# Mutating a minibinder against isopentenyl-diphosphate Delta-isomerase

The target is a eukaryotic isopentenyl-diphosphate Delta-isomerase.

Target sequence: MSEKRKDPEVTDDVNDTPKDTQPAEKAQKTDVSTEQPKQTVEDSLENSEEEMKTSWDGTGTQEELMYKDECILVDENDVVVGHENKYASHRFVPETPTGKLHRAFSVFLFNEEGKLLLQQRASDKITFPDVWTNTCCSHPLYGYSPTEIDTPEDLANLTLFGVKRAAVRKLDQELGIKKDDIPIENFKYLTRLHYCAKDEVTYGPDAEWGEHEVDYILFIKAKVSMTPNPEEVRDTKYVTAEELKEMMHVDSGLKWSPWFRIIAEKFLYEWWESLETALTTDKFVDNTTIHHVL

Starting binder sequence: DDDDEDDEAMLAELAEEFEKIEEKYGDDADDALLDLLEAFVERLPGNTARARRIKRLAWRLFFAVLERFERQKRERRERQ

Predicted starting complex, target first:
């Protein structure tokens, strides 16, 4: 009866099939969310952008979206291999000890003065609550129309409107930033990171939650108005690079997402020091490798 | 107010049905409990702050049951 819980008693539950090289089949699963209690797939695909106009009056709670939203599963080469709901993708359990590798994005938004917008994640988020991080971190989703899945050609020519549409959607949902303030063509892709971390800070060494992702780094410079969604965001702050270094100093007592710490240590300050070059040229763009960061 | 009384009645009904399912199915109850919880959140009217809080709690319970369901299925496979 409960088809979405698909009795996984078969031995195939080990779900070692992330190696399934079936890139064409990933696009076929666009209608996975066709079940009537969750609205039609078409409603989900089109309504998500409209539903994000006011995060307080929007559809779905954080938990509901975690169960219903479908991550785009990829292999280590960023080839689409399937899809899976966000709940299952982030479970670090014996069947999937490092969850399921999926696409993600990290937005770094700079205001007109060149200050970086940070967010602090809400205290009741299931993964990585209360940590400070870059402007917005989330996922392109399977089943959207227009699609949030970028092809190898989209990456090669740097259009990447799939992940950029997802960024616009989540900036609205989490921060109340409207799409007119963040024109999709103004997002600049820089690089991809392969990142994996268990949320041990929140749940201890036996944590069953974590992140395992190919993370697309996106820069944008914009003047925005915000209405942060308290289900997602606890606080926000614009910082200079010097202020960020002070905040990240061990004596500050602040908690930071592991992915942001890695990005800041390896990439952020070089890009930020030359922000206009990063935004307007391809000097820092890497669309041929994936940086494996642990 | 009337919305509070309706919500309390729905929660009481949920608790009653939850217990019935556990009594009827025992260790195999979790699939039916997941169906019950999903149907419950779909029935909650509106998007008021109270309704959203109740939906969030019901979904958190859904995840707890789902985690238990998955764990029990893993344990059965290991015994086979």
């Amino acid at each position: 009866m409960s088809e979405k819980r698909k009795d996984p008693e078969v031995t195939d539950d080990v779900n070692d099939t992330p190696k399934d090289t079936q890139p064409a089949e990933k696009a076929q699963k666009t209608d996975v969310s066709t079940e009537q209690p969750k609205q039609t797939v078409e409603d989900s695909l089109e309504n998500s952008e409209e539903e994000m106009k006011t995060s307080w009056d929007g559809t779905g709670t954080q938990e509901e979206l975690m169960y219903k939203d479908e991550c785009i599963l990829v292999d280590e080469n960023d080839v689409v291999v399937g899809h899976e709901n966000k709940y299952a993708s982030h479970r670090f359990v014996p069947e999937t000890p490092t969850g399921k590798l999926h696409r993600a994005f990290s937005v770094f938004l700079f205001n007109e003065e060149g200050k970086l917008l940070l967010q602090q994640r809400a205290s009741d988020k299931i993964t990585f609550p209360d940590v400070w991080t870059n402007t917005c971190c989330s996922h392109p989703l399977y089943g959207y129309s227009p699609t949030e899945i970028d092809t190898p050609e989209d990456l090669a020519n740097l259009t990447l409107f799939g992940v950029k549409r997802a960024a616009v959607r989540k900036l609205d949902q989490e921060l109340g930033i409207k799409k007119d303030d963040i024109p999709i063509e103004n997002f600049k892709y820089l690089t991809r990171l392969h990142y994996c971390a268990k949320d041990e800070v929140t749940y201890g060494p036996d944590a069953e939650w974590g992140e395992h992702e190919v993370d697309y780094i996106l820069f944008i410079k914009a003047k925005v108005s915000m209405t942060p969604n308290p289900e997602e965001v606890r606080d926000t702050k614009y910082v200079t690079a010097e202020e960020l270094k002070e905040m990240m100093h061990v004596d500050s007592g602040l908690k930071w997402s592991p992915w942001f710490r890695i990005i800041a240590e390896k990439f952020l300050y070089e890009w930020w020091e030359s922000l206009e070059t990063a935004l307007t040229t391809d000097k820092f763009v890497d669309n041929t490798t994936i940086h494996h960061v642990l | 107010d009337d919305d509070d009384e309706d919500d309390e009645a729905m929660l009481a009904e949920l608790a009653e049905e939850f217990e019935k399912i556990e009594e009827k199915y025992g260790d195999d109850a979790d699939d039916a409990l997941l169906d019950l919880l999903e149907a419950f959140v779909e029935r909650l009217p509106g998007n008021t702050a109270r309704a959203r809080r109740i939906k969030r709690l019901a979904w958190r319970l859904f995840f707890a049951v789902l985690e238990r369901f998955e764990r029990q299925k893993r344990e059965r496979r290991e015994r086979q």

Every structure and outcome here is a computed prediction, and none is a measurement.

## Step 1

Problem: In helix 2, binder D31 hydrogen-bonds to target S2 and forms a salt bridge with target R5. In helix 3, binder F62 rests against target Y67. What does D31E/F62I do?

Solution: Predicted binding is reduced, so the starting sequence remains the working design. Neither new residue holds a contact. Glutamate may be too long for the aspartate's pairings, and isoleucine may fit tyrosine less well than a ring does, but their effects cannot be separated.

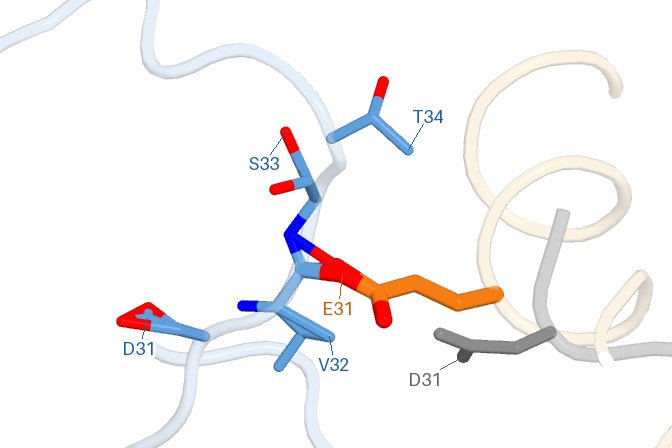
Binder D31E near target D31, V32, S33 and T34, with the old side chain gray, the new one orange and target residues blue. Here and below, any dashes link polar atoms that lie close in one sampled model; the text counts only contacts that most of the models share.

## Step 2

Problem: Binder E42, in helix 2, forms a salt bridge with target K68. How does E42A fare?

Solution: Predicted binding is improved, and E42A joins the working design. Alanine makes no lasting contact, but the binder shifts: its E38 pairs with target K68, its L34 meets target Y67, and its F63 leaves target M66. Removing one salt bridge seems to let helix 2 settle more favorably.

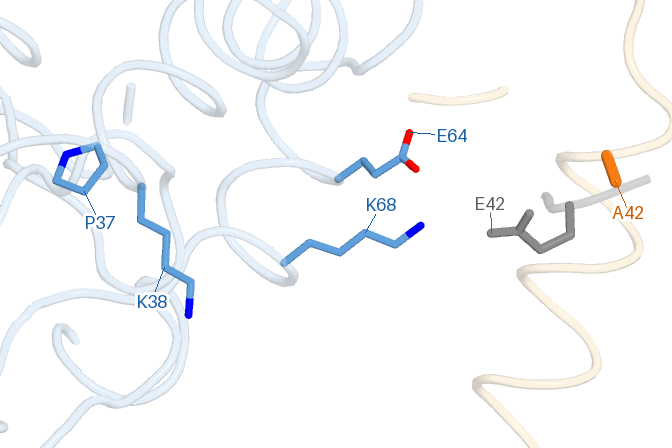
Binder E42A with target P37, K38, E64 and K68.

## Step 3

Problem: Binder W59, in helix 3, lies against target E63, E64, Y67 and K68. What follows from W59N?

Solution: Predicted binding is greatly reduced, and W59 stays. The variant cannot be placed reliably on the target. A small, polar asparagine probably cannot replace the broad surface of the tryptophan ring.

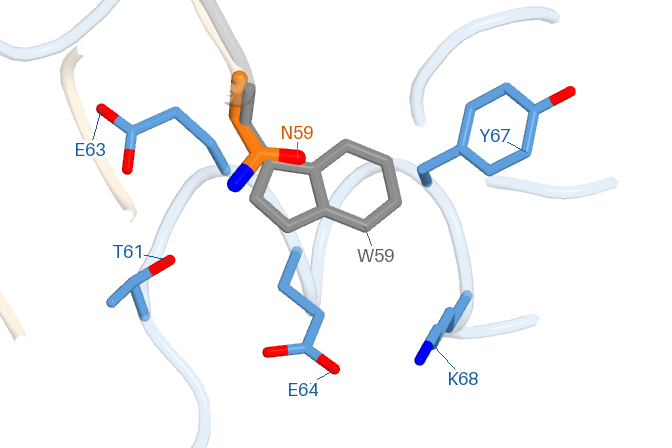
Binder W59N, overlaid on the earlier pose, with target T61, E63, E64, Y67 and K68.

## Step 4

Problem: Binder E38, in helix 2, pairs with target K68 but sits near the like-charged target E64. Binder R74, in helix 3, touches target P94 and bridges to target E95. What is the effect of E38I/R74M?

Solution: The pair greatly reduces predicted binding and is dropped. Neither hydrophobic replacement keeps a contact. In the shifted pose, binder R71 takes up target E95, while binder L66 loses target Y87. Losing the original salt bridges is a likely cause, though this step cannot divide the blame.

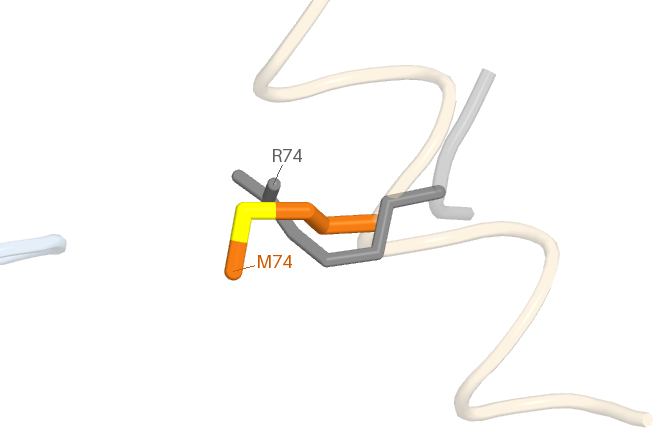
Binder R74M, with no target residue near enough to draw.

## Step 5

Problem: Binder R74 still contacts target P94 and E95. What happens with R74V alone?

Solution: Predicted binding is again greatly reduced, so R74 is retained. Valine touches target E95 but cannot form a salt bridge, and the contact with target P94 is gone. The position appears to need arginine's reach, its charge or both.

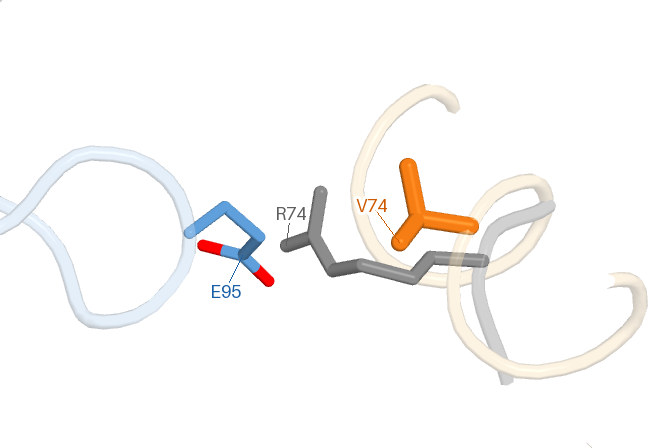
Binder R74V beside target E95.

## Step 6

Problem: Binder R60, in helix 3, forms a salt bridge with target E63 and hydrogen-bonds to the backbone of target D124. Binder R74 meets target P94 and E95. How does R60Q/R74K compare?

Solution: Predicted binding is sharply reduced, and neither mutation is kept. Binder Q60 touches and hydrogen-bonds to target E63, without the salt bridge or backbone bond. Binder K74 only grazes target E95, and a shift separates binder L66 from target Y87. Arginine's long, forked side chain may matter at either site or both.

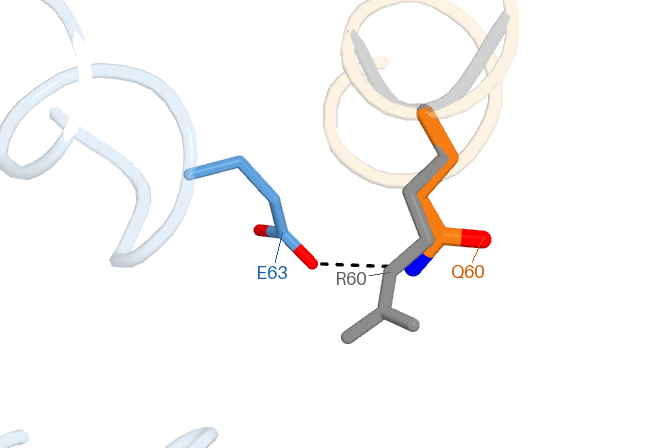
Binder R60Q beside target E63.

## Step 7

Problem: Binder L34, in helix 2, touches target Y67, and binder L66, in helix 3, touches target Y67 and Y87. What does L34F/L66E do?

Solution: Predicted binding is essentially unchanged, and the working design stands. Binder F34 still meets target Y67, while binder E66 just brushes target Y87. As the pose moves, binder E67 gains a hydrogen bond to target Y87 and binder N47 loses one to the backbone of target G58. The gains and losses may cancel.

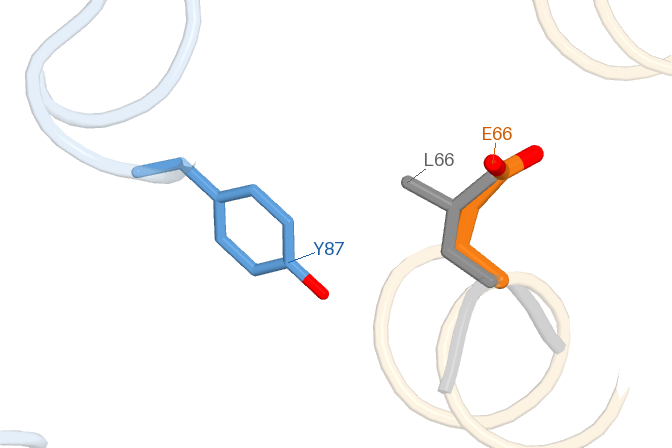
Binder L66E beside target Y87.

## Step 8

Problem: Binder K24, in helix 1, and D27, in the following loop, have no persistent target contacts. Does K24E/D27P matter?

Solution: It does: predicted binding is improved, and both mutations are carried forward. Neither new residue engages the target, although binder R52 gains a hydrogen bond to the backbone of target T59. Contacts at the mutated sites do not explain the result. Proline might stiffen the loop, but neither mutation is tested alone.

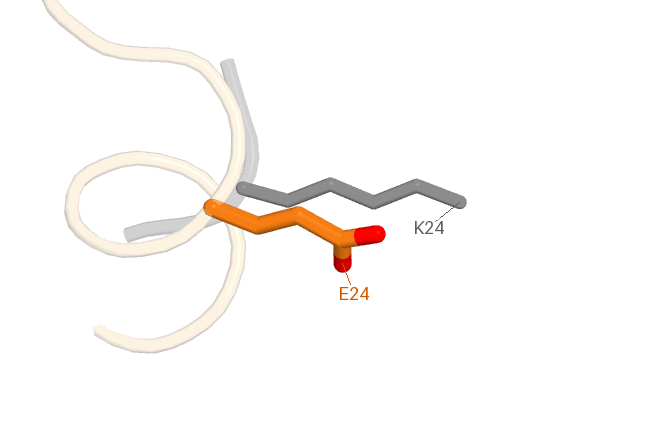
Binder K24E, with no target residue within drawing range.

## Step 9

Problem: In helix 3, binder R56 lies along target T61, E63 and E231 and forms salt bridges with target E63 and D124. Binder F63 nestles among target E63, M66, Y67, Y87 and I126. What comes of R56Y/F63V?

Solution: Predicted binding is severely reduced, and the pair is discarded. No dependable pose emerges. Tyrosine lacks the charge to complement the acidic patch, and valine probably underfills the phenylalanine's site. Either could be responsible.

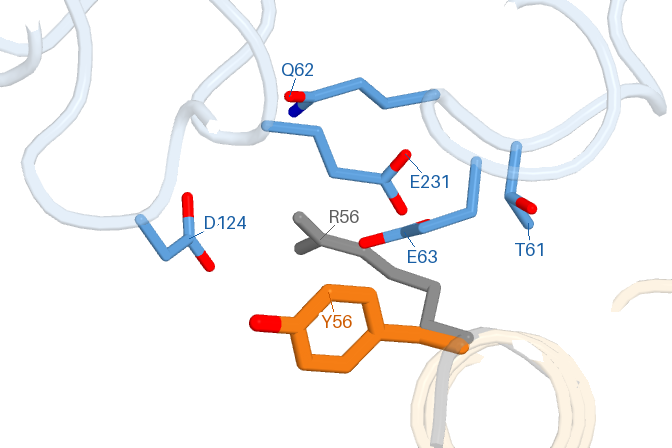
Binder R56Y, overlaid on the earlier pose, with target T61, Q62, E63, D124 and E231.

## Step 10

Problem: Binder E38 pairs with target K68, while binder R60 engages target E63 and the backbone of target D124. What is the result of E38Q/R60Q?

Solution: The result is much reduced predicted binding, so both charged residues stay. Binder Q38 has no stable partner, and binder Q60 touches target E63 with a hydrogen bond in place of the salt bridge. The pose shifts, taking binder R52 off target T59 and T61, and binder R56 off target E231. Neutral amides seem poor substitutes for these charges, though neither mutation is isolated.

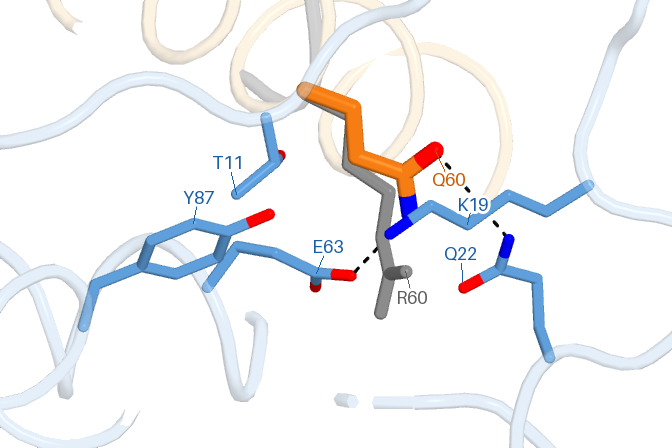
Binder R60Q with target T11, K19, Q22, E63 and Y87.

## Step 11

Problem: Binder K73, in helix 3, has no regular partner on the target. How does K73R fare?

Solution: Predicted binding is about the same, and K73 stays. Arginine finds no partner either, which fits a neutral outcome for a swap that preserves charge.

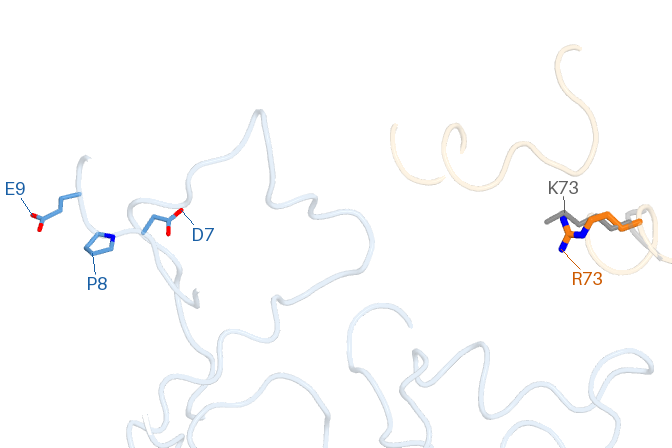
Binder K73R with target D7, P8 and E9.

## Step 12

Problem: Neither binder D30, in helix 2, nor binder L44, in a loop, holds a target contact. What does D30E/L44V do?

Solution: The pair improves predicted binding and enters the working design. Binder E30 now hydrogen-bonds to target Y67, while binder V44 remains unengaged. Glutamate's extra carbon plausibly supplies the reach, although an indirect contribution from L44V cannot be excluded.

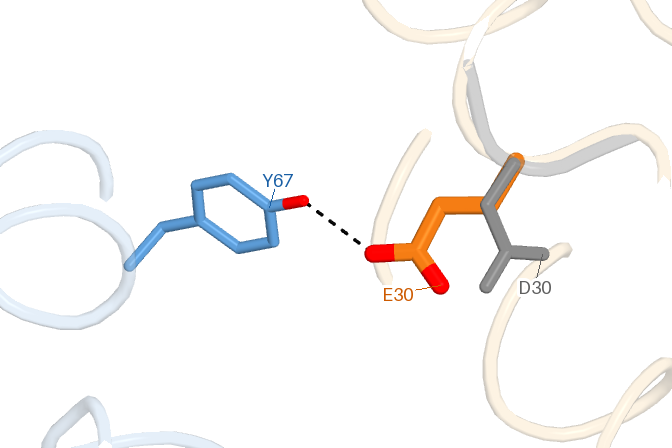
Binder D30E beside target Y67.

## Step 13

Problem: Binder E70, in helix 3, forms a salt bridge with target R91 but lies near the acidic target E208. What happens when E70R reverses its charge?

Solution: Predicted binding is reduced, and E70 is retained. The new arginine sits near target R91, and in the shifted pose binder E67 hydrogen-bonds to target Y87. Turning attraction into repulsion probably costs more than is gained by relieving the like-charge pairing with target E208.

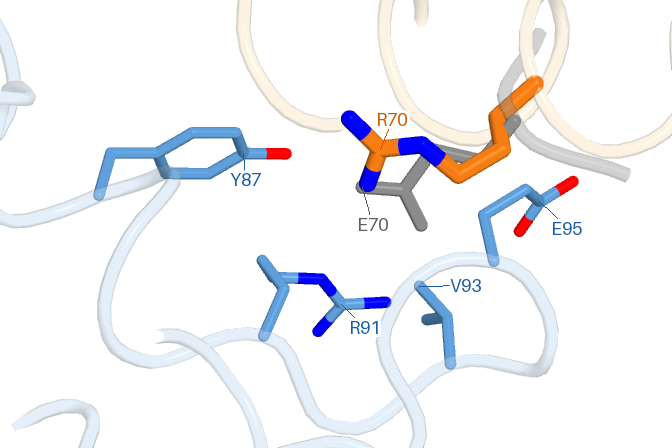
Binder E70R with target Y87, R91, V93 and E95.

## Step 14

Problem: Binder L34 leans on target Y67, whereas binder E78, in helix 3, has no consistent contact. What is the effect of L34V/E78A?

Solution: There is little change in predicted binding, and the pair is not adopted. Binder V34 still reaches target Y67 and binder A78 has no partner, so the interface seems to lose little.

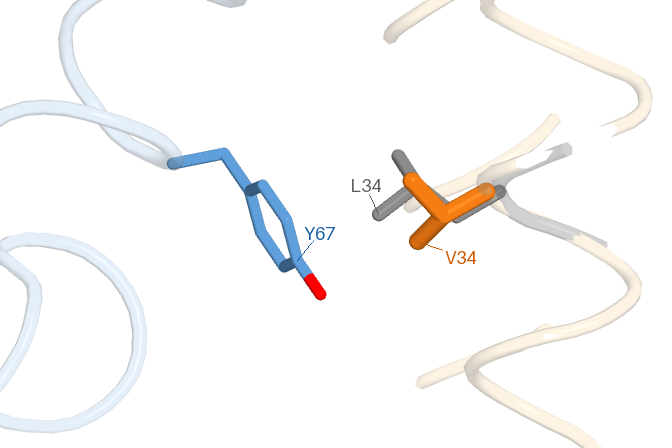
Binder L34V beside target Y67.

## Step 15

Problem: With binder L34 against target Y67, what does L34V do by itself?

Solution: Predicted binding is again about unchanged, and L34 stays. The pose shifts, but valine maintains the tyrosine contact. Together with step 7, this suggests that the position accepts hydrophobic side chains of several sizes.

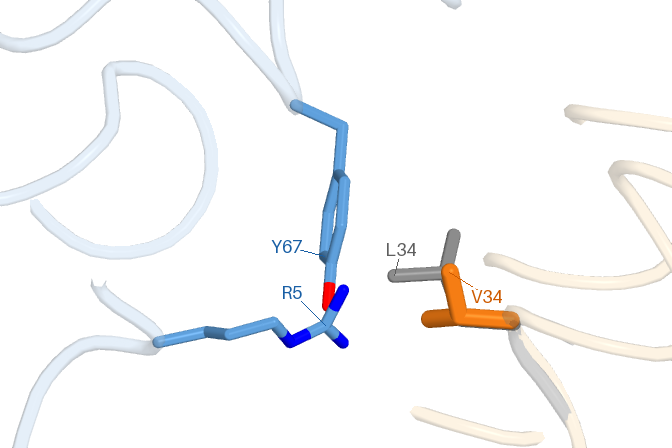
Binder L34V with target R5 and Y67.

## Step 16

Problem: Binder D2 and K20, both in helix 1, lack stable target contacts. How does D2E/K20R compare?

Solution: It leaves predicted binding effectively unchanged and is not kept. Both mutations preserve charge and neither creates a contact, which probably explains the result.

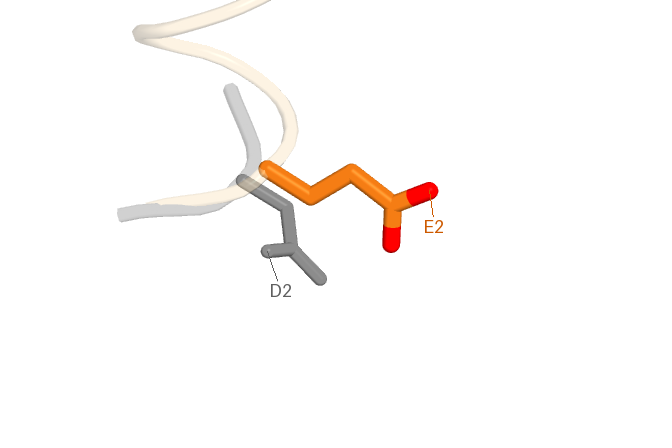
Binder D2E, with no target residue close enough to show.

## What the predictions favor

The best design is the working design from step 12, carrying K24E/D27P/D30E/E42A/L44V. Its predicted binding is greatly improved over the start, and its interface is modelled with confidence.

Final binder sequence: DDDDEDDEAMLAELAEEFEKIEEEYGPDAEDALLDLLEAFVARVPGNTARARRIKRLAWRLFFAVLERFERQKRERRERQ

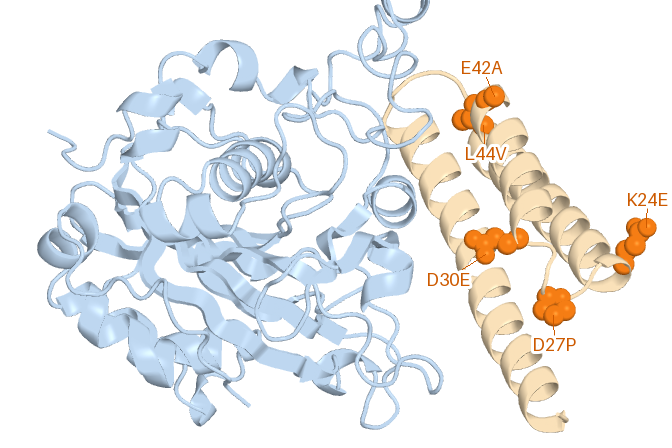
The final complex, with the target pale blue, the binder pale orange and side chains that differ from the start as orange spheres.

The predictions favor an interface carried by binder helix 3, with large aromatic residues at its center. Binder W59, F62 and F63, joined by L66, gather around target Y67. Helix 2 adds a hydrophobic residue at position 34, whose size seems flexible, and a glutamate at position 30 that hydrogen-bonds to the same tyrosine.

Around this center, they favor complementary charges. Binder arginines 52, 56 and 60 face the acidic patch of target E63, D124 and E231, and binder R74 reaches target E95. Binder E38 and E70 pair with target K68 and R91, respectively, while position 42 does better as alanine than as glutamate.

Single mutations argue against a small polar residue at binder position 59, a short hydrophobic one at 74 and a positive charge at 70. Paired mutations suggest, less directly, that a binder should also avoid shrinking F62 or F63 and neutralizing E38, R56 or R60.